# Fitting a nanobody to a GAD-related domain

How does a binder grip a surface that is partly charged and partly greasy? This site on a GAD-related domain-containing protein from Microbacteriaceae posed that problem. Acidic E143, E145 and E146 lay near a strand carrying K167, R168 and T169, followed by a largely nonpolar helical stretch from I171 to L180. All structures and binding outcomes here are computer predictions, not measurements.

Target sequence: MIEIPDFVPAGPVEPEVIDEYRDRVPAELIEYWEHYGYGTFASGFVRFINPREYEQAIGGCIGKVTGAGIAVPIMTTGFADLIAWEGDDGLAAVIFREHRIRGLGPTLNTFMNLAIQAGPKHLSRVLAYDLFPAGVEPLGQPELEESLVFTPFPAAGGPGTVESLRKRTTIGAIQVADYLLGPVLH

Starting nanobody: DVQLVESGGGLVQAGGSLRVSCAASGRTFLIIVMGWFRQAPGKEREFVAAINLKDGSTYYADSVKGRFTISRDSAKNTVYLQMNSLKPEDTAVYYCAAAVFFNERLLRRESYYFYWGQGTQVTVSS

The two are predicted to dock like this:
Amino acid sequence: MIEIPDFVPAGPVEPEVIDEYRDRVPAELIEYWEHYGYGTFASGFVRFINPREYEQAIGGCIGKVTGAGIAVPIMTTGFADLIAWEGDDGLAAVIFREHRIRGLGPTLNTFMNLAIQAGPKHLSRVLAYDLFPAGVEPLGQPELEESLVFTPFPAAGGPGTVESLRKRTTIGAIQVADYLLGPVLH
Amino acid sequence: DVQLVESGGGLVQAGGSLRVSCAASGRTFLIIVMGWFRQAPGKEREFVAAINLKDGSTYYADSVKGRFTISRDSAKNTVYLQMNSLKPEDTAVYYCAAAVFFNERLLRRESYYFYWGQGTQVTVSS
């Protein structure tokens, strides 16, 4: 477990969630949950979220193309991307706003080291983090359940600019993206 | 997509009543919750009331409980805010808003609502 210097807690992970997900998520995530709980880090851009809540609300928004069909939501970004654990296939970002999937490496520890040690440089390259601070200035820091959402979505023809960002709930944004664009195929 | 249009605003004396309406059009089947917010000059926008369109449950800000009633018609395309016992402090632009999922803990937040109307002015004179 790597230290998270800017973690903002949003409550403990419930024991029943830990028990349900222990064998379905990386073992390192259980250590982070027990030490930190739910919350935000990387200047509020990356979030530990409740996987049960997200599976219930948006599990149908991730389509399956091949493989075993394992995709457990474990984190989100401040742009309403979902970061899912895929077991042997590692970690992936489901980028609903662009209607595509990007691999994030083989393990949670790989992602956490890059997100914290390389920080803004890495997150900007893989998840467009560089636009997030400019959106936070006028809109305020989004809470755990919130994201800054490009409106219209870039995959629906939106400009993808800071000026097009609106503060919205993350689940709401994913559900609207799913309706407009269909499930993101894996 | 979804469009929301408010109507029914106006000038009313304190103690009076007024009903504002919100008509939804477009892909209205997406809408699960409809709500009302208001913004007085120089103040932040605040929650007023919401209704869950699936089960009819209603939610109110403490400042309006007992005086305001949110309702819908049987067609589910229009919601109303009946405002009774109006006070000068109720003077504001009233906005209709719509959300695409139900969450009781989040429905008081502006960010919960994905679609917004342009607002209707309500002025309560003393």

Numbering is sequential along each chain rather than by an antibody scheme. The binder residues discussed belong to CDR1 (27–33) and CDR3 (100–115); E53 and everything from 139 upward belong to the target. Each mutant was built on, and compared with, the current lead, initially the starting nanobody.

## L106→A + S111→T

In CDR3, L106 rested against target E145. S111 hydrogen-bonded to E146, packed against E146, K167 and R168, and paired backbone to backbone with T169. The mutant scored far below the lead. T111 preserved serine's contacts and binder R27 gained a hydrogen bond to Y179's backbone, but A106 lost its hold. Shortening the leucine may have hurt, though threonine could share the blame.

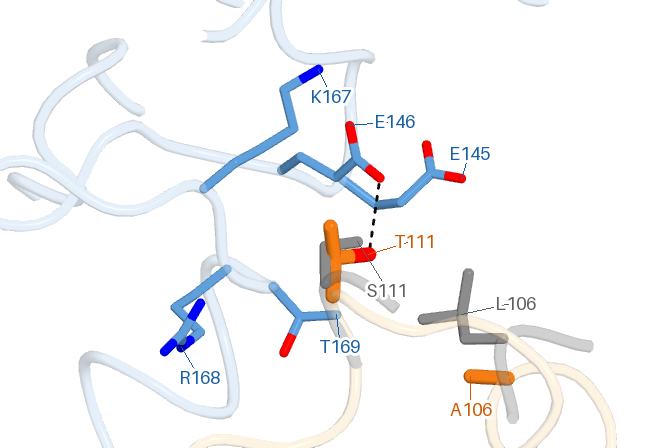
L106→A and S111→T near E145, E146 and T169, with old side chains gray, new ones orange and target residues blue. In every panel, a dashed line is a polar contact in that particular model; only those that persist from model to model count as bonds in the text.

## L106→P + R109→S

L106 touched E145, while R109 formed salt bridges with target E143, E145 and E146. Replacing both was predicted to weaken binding sharply. Proline made no lasting contact, and serine only grazed E146. The acidic cluster had lost its positive partner, a likely cost, and proline may also have distorted the loop.

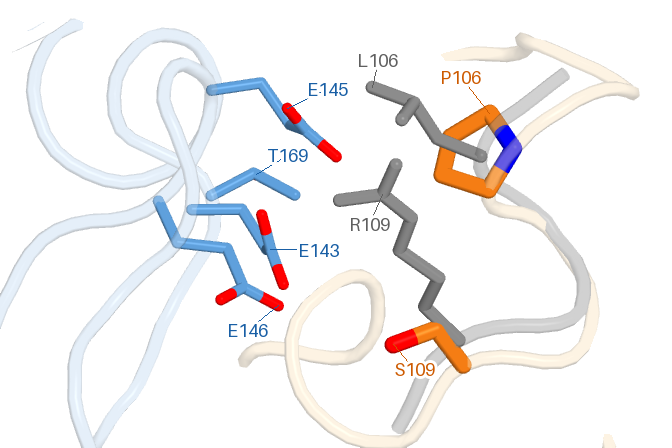
L106→P and R109→S beside E143, E145 and E146.

## V33→T + R108→E

Neither V33 in CDR1 nor R108 in CDR3 touched the target consistently. This mutant scored below the lead. The new residues made no steady contact either. Elsewhere, binder F101 left T169, R27 reached L180, and F114 gained a backbone hydrogen bond to R168. These shifts offered no clear explanation, although adding negative charge near an acidic surface could be unfavorable.

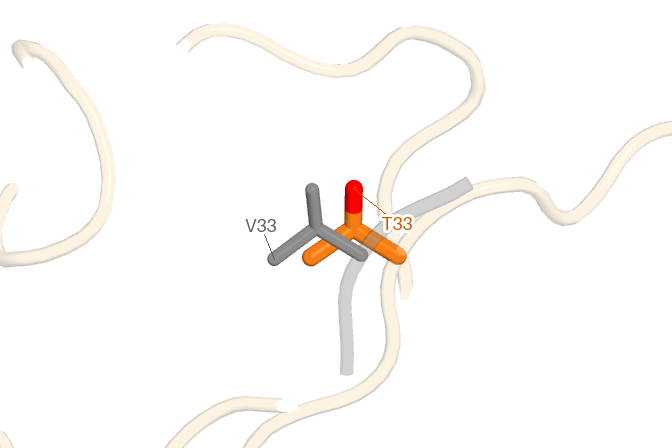
V33→T, with no target residue near enough to draw.

## F101→L + L106→I

F101 lay across target T169, I171 and G172 at the start of the helix, and L106 met E145. Predicted binding fell steeply. L101 only brushed T169, G172 and Q175, and I106 scarcely reached T169. Binder V100 and F114 also lost G172, which suggested looser seating on the helix despite new contacts with F153 and R168.

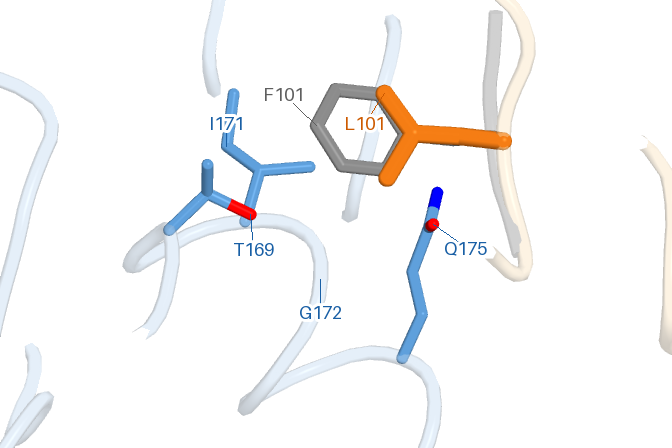
F101→L near T169, I171, G172 and Q175.

## R27→L + Y113→D

R27 in CDR1 hydrogen-bonded to and packed against target Y179, whereas Y113 made only glancing contact with R168. The pair scored far below the lead. No reliable binding arrangement emerged, so new contacts could not be read. Leucine lacks arginine's hydrogen-bonding side chain, and aspartate replaced a ring with a charge; either might have mattered.

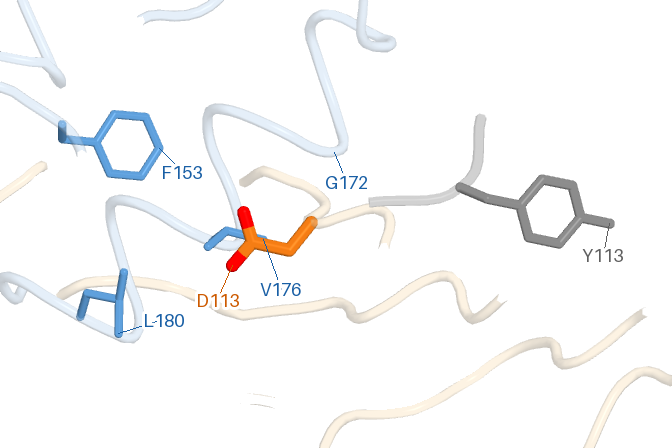
Y113→D overlaid on the earlier design's pose, with F153, G172, V176 and L180.

## N103→P + Y115→F

Both old residues were peripheral, N103 just reaching target E53 and Y115 just reaching V176. The substitutions were predicted to weaken binding. Both light contacts faded, and binder F101 lost its packing on T169. Proline's restricted backbone may have disturbed that nearby residue.

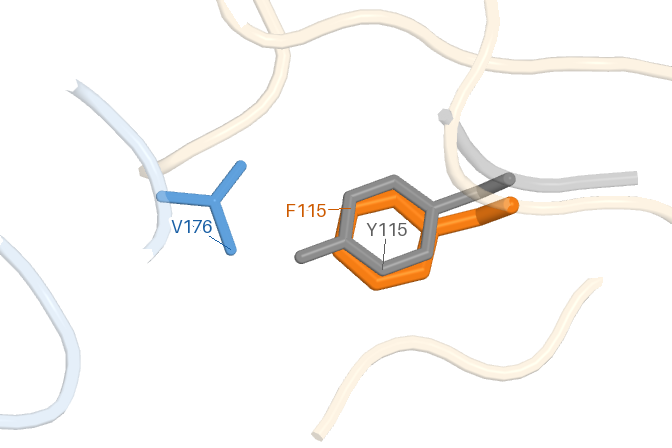
Y115→F beside V176.

## R109→N + S111→T

R109 bridged the target's three glutamates, and S111 held E146 and the strand. This combination landed well below the lead. T111 again kept serine's contacts, but N109 found no steady partner and binder F101 slipped off T169. Both neutral replacements at 109 had now fared badly, consistent with a need for arginine's charge and reach, though neither was tested alone.

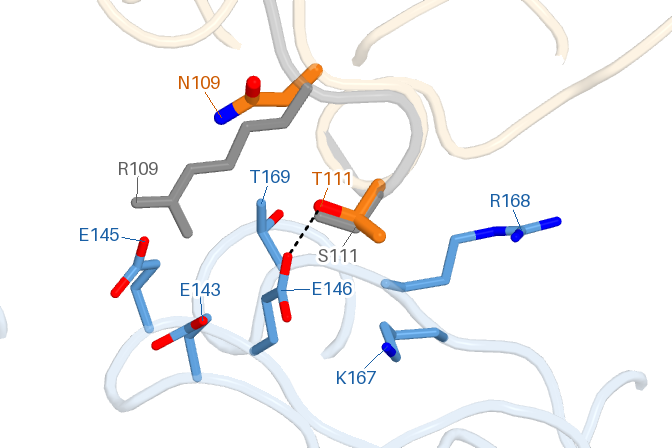
R109→N and S111→T with E143, E145, E146 and the K167–T169 strand.

## F101→L + N103→K

F101 covered target T169, I171 and G172, and N103 sat at the edge of E53. The mutant scored below the lead. K103 formed a salt bridge with E53, but L101 retained only I171, and binder R109 lost its bridge to E145. The new ion pair apparently could not repay those losses.

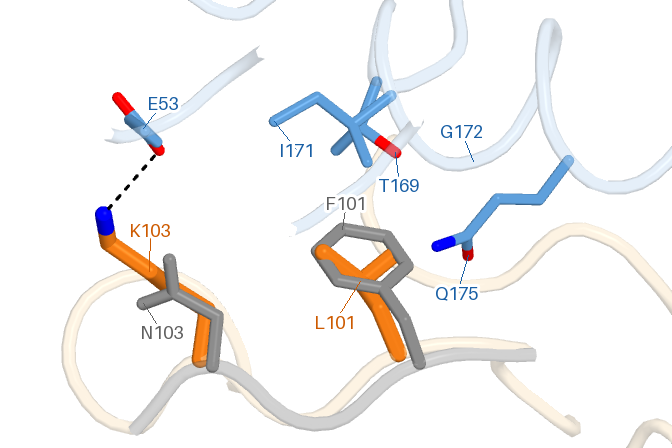
F101→L and N103→K with E53, T169, I171 and G172.

## R27→E + Y112→R

R27 engaged target Y179, and Y112 lay against T169. Binding was predicted to weaken greatly, and the model could not place the nanobody with confidence. Reversing the charge at 27 may have disrupted CDR1's contact, while arginine at 112 could have been repelled by target K167 and R168. Both explanations remained speculative.

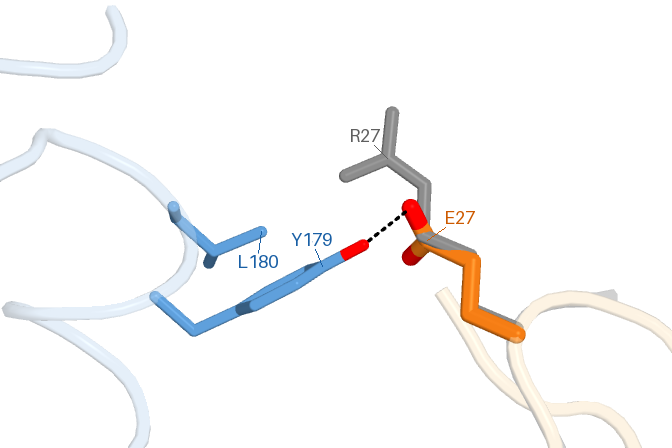
R27→E near Y179 and L180.

## F101→I + F114→Y

F101 packed against target T169, I171 and G172, and F114 against R168, G172, A173 and V176. This mutant scored above the lead and replaced it. I101 settled on I171, G172 and Q175. Y114 traded G172 for F153, and both it and binder Y113 gained backbone hydrogen bonds to R168. Closer engagement of the strand plausibly helped, but neither substitution could be credited alone.

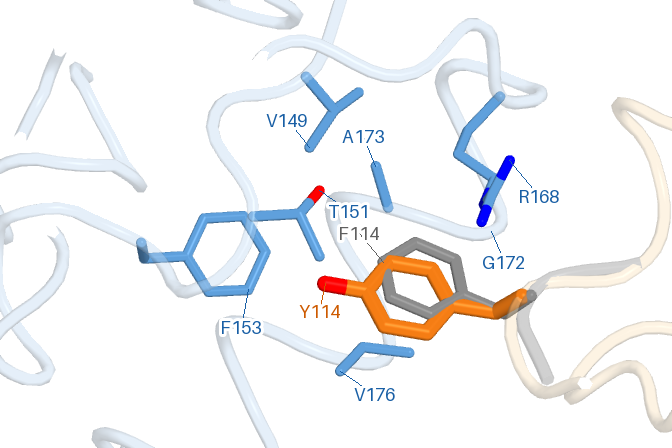
F114→Y among F153, R168, G172, A173 and V176.

## L30→D + S111→K

L30 in CDR1 leaned on target Y179, while S111 fitted between E146 and the strand. The result scored far below the current lead, with no dependable pose to inspect. Aspartate is a poor partner for an aromatic face, and lysine was probably too long for serine's niche, as well as sharing the charge of K167 and R168.

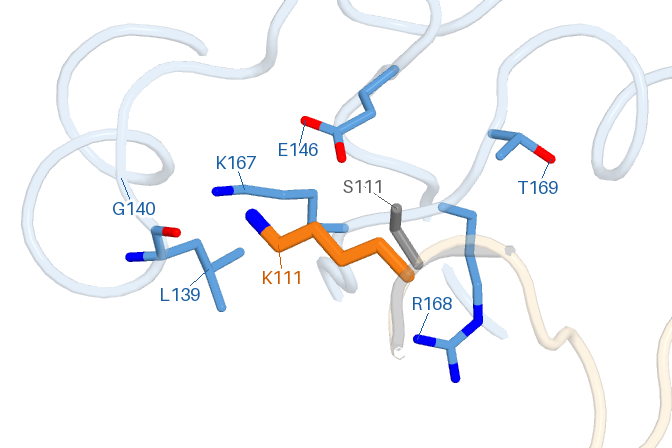
S111→K overlaid on the earlier design's pose, near E146, K167, R168 and T169.

## F29→S + Y114→W

F29 packed against target Y179, and Y114 against F153, R168, A173 and V176. A large loss of binding was predicted. S29 no longer held the target. W114 kept tyrosine's contacts and added G172, but binder Y113 lost its hydrogen bond to R168. Removing the CDR1 ring or crowding the strand with tryptophan could each have been responsible.

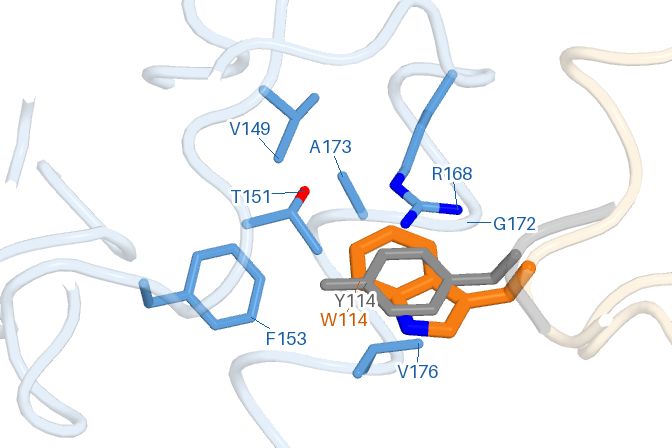
Y114→W among F153, R168, G172, A173 and V176.

## I101→Y + Y112→F

I101 contacted target I171, G172 and Q175, and Y112 contacted T169. Together the substitutions were predicted to strengthen binding, and both were carried forward. Y101 packed on I171 and G172 and hydrogen-bonded to T169, while F112 kept its contact without a hydroxyl. Binder R27 gained a hydrogen bond to Y179's backbone, although it and F29 stopped packing on that residue. Tyrosine at 101 seemed well suited to a spot where polar threonine adjoins a nonpolar helix.

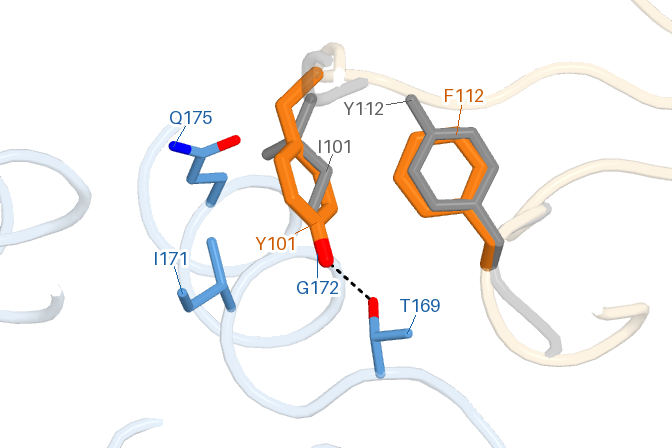
I101→Y and Y112→F around T169, I171, G172 and Q175.

## Y101→V + Y114→F

Y101 linked target T169 to I171 and G172, while Y114 spanned F153, R168, A173 and V176. This mutant scored far below the current lead. V101 packed only on Q175. F114 regained G172 but lost F153 and the backbone hydrogen bond to R168. Binder R27 also lost its bond to Y179's backbone, and Y115 left V176. The losses were consistent with both tyrosines being useful, without separating their contributions.

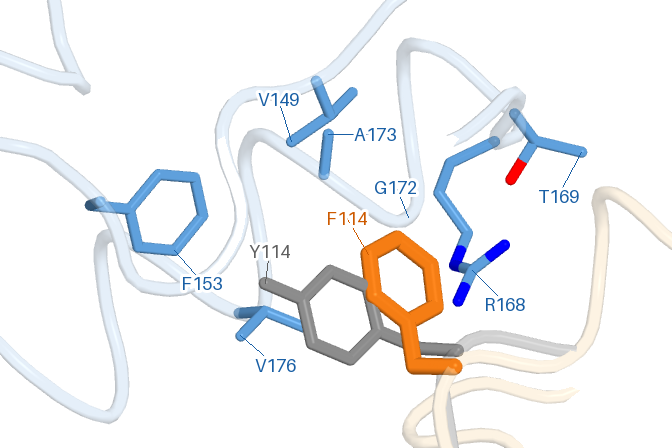
Y114→F near F153, R168, G172, A173 and V176.

## L30→I + N103→D

L30 packed against target Y179, and N103 by now had no steady contact. The mutant scored above the current lead and took its place. I30 stayed on Y179. D103 sat close to E53, ordinarily a repulsive pairing, but binder R105 formed a salt bridge with E53 and L106 packed on E145. Aspartate may have helped position the loop, or isoleucine may have fitted better; the contacts did not settle it.

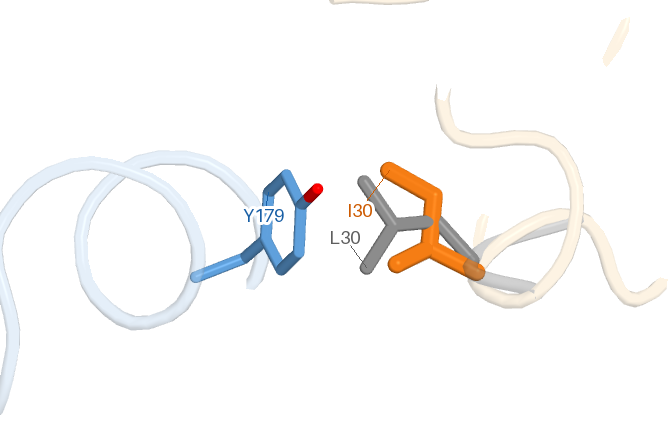
L30→I beside Y179.

## The resulting design

That mutant was the best overall, carrying L30→I + F101→Y + N103→D + Y112→F + F114→Y. It scored far above the starting nanobody, with a confidently predicted interface.

Final sequence: DVQLVESGGGLVQAGGSLRVSCAASGRTFIIIVMGWFRQAPGKEREFVAAINLKDGSTYYADSVKGRFTISRDSAKNTVYLQMNSLKPEDTAVYYCAAAVYFDERLLRRESFYYYWGQGTQVTVSS

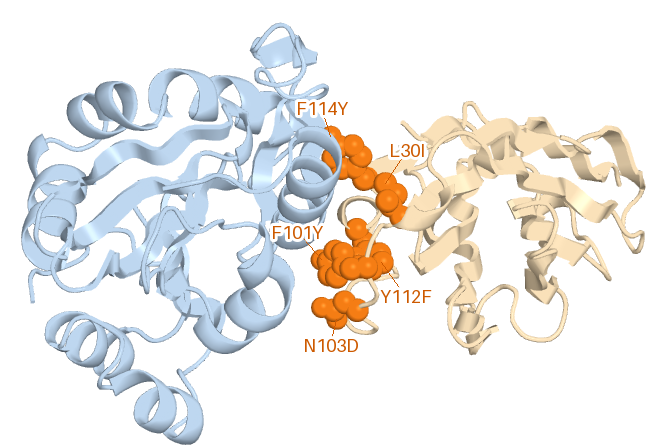
The final complex, with the target pale blue, the binder pale orange and side chains that differ from the start as orange spheres.

## What this target wants

The predictions favored a CDR3 that served both the helix and the strand. On the binder, that meant V100 against target G172 and V176, tyrosine at 101 reaching T169, and tyrosine at 114 between F153 and the helix. Along the strand, they favored a small serine at 111, an aromatic at 112, and backbone hydrogen bonds from 111, 113 and 114. Binder R109 and R105 answered the target's glutamates, L106 covered E145, and a branched hydrophobic residue at 30 met Y179.

The predictions argued against removing the charge at 109, replacing L106, R27 or F29, putting leucine or valine at 101, or introducing charges at 30 and 111–113. Because every substitution was tested in a pair, these preferences remain inferences about individual positions.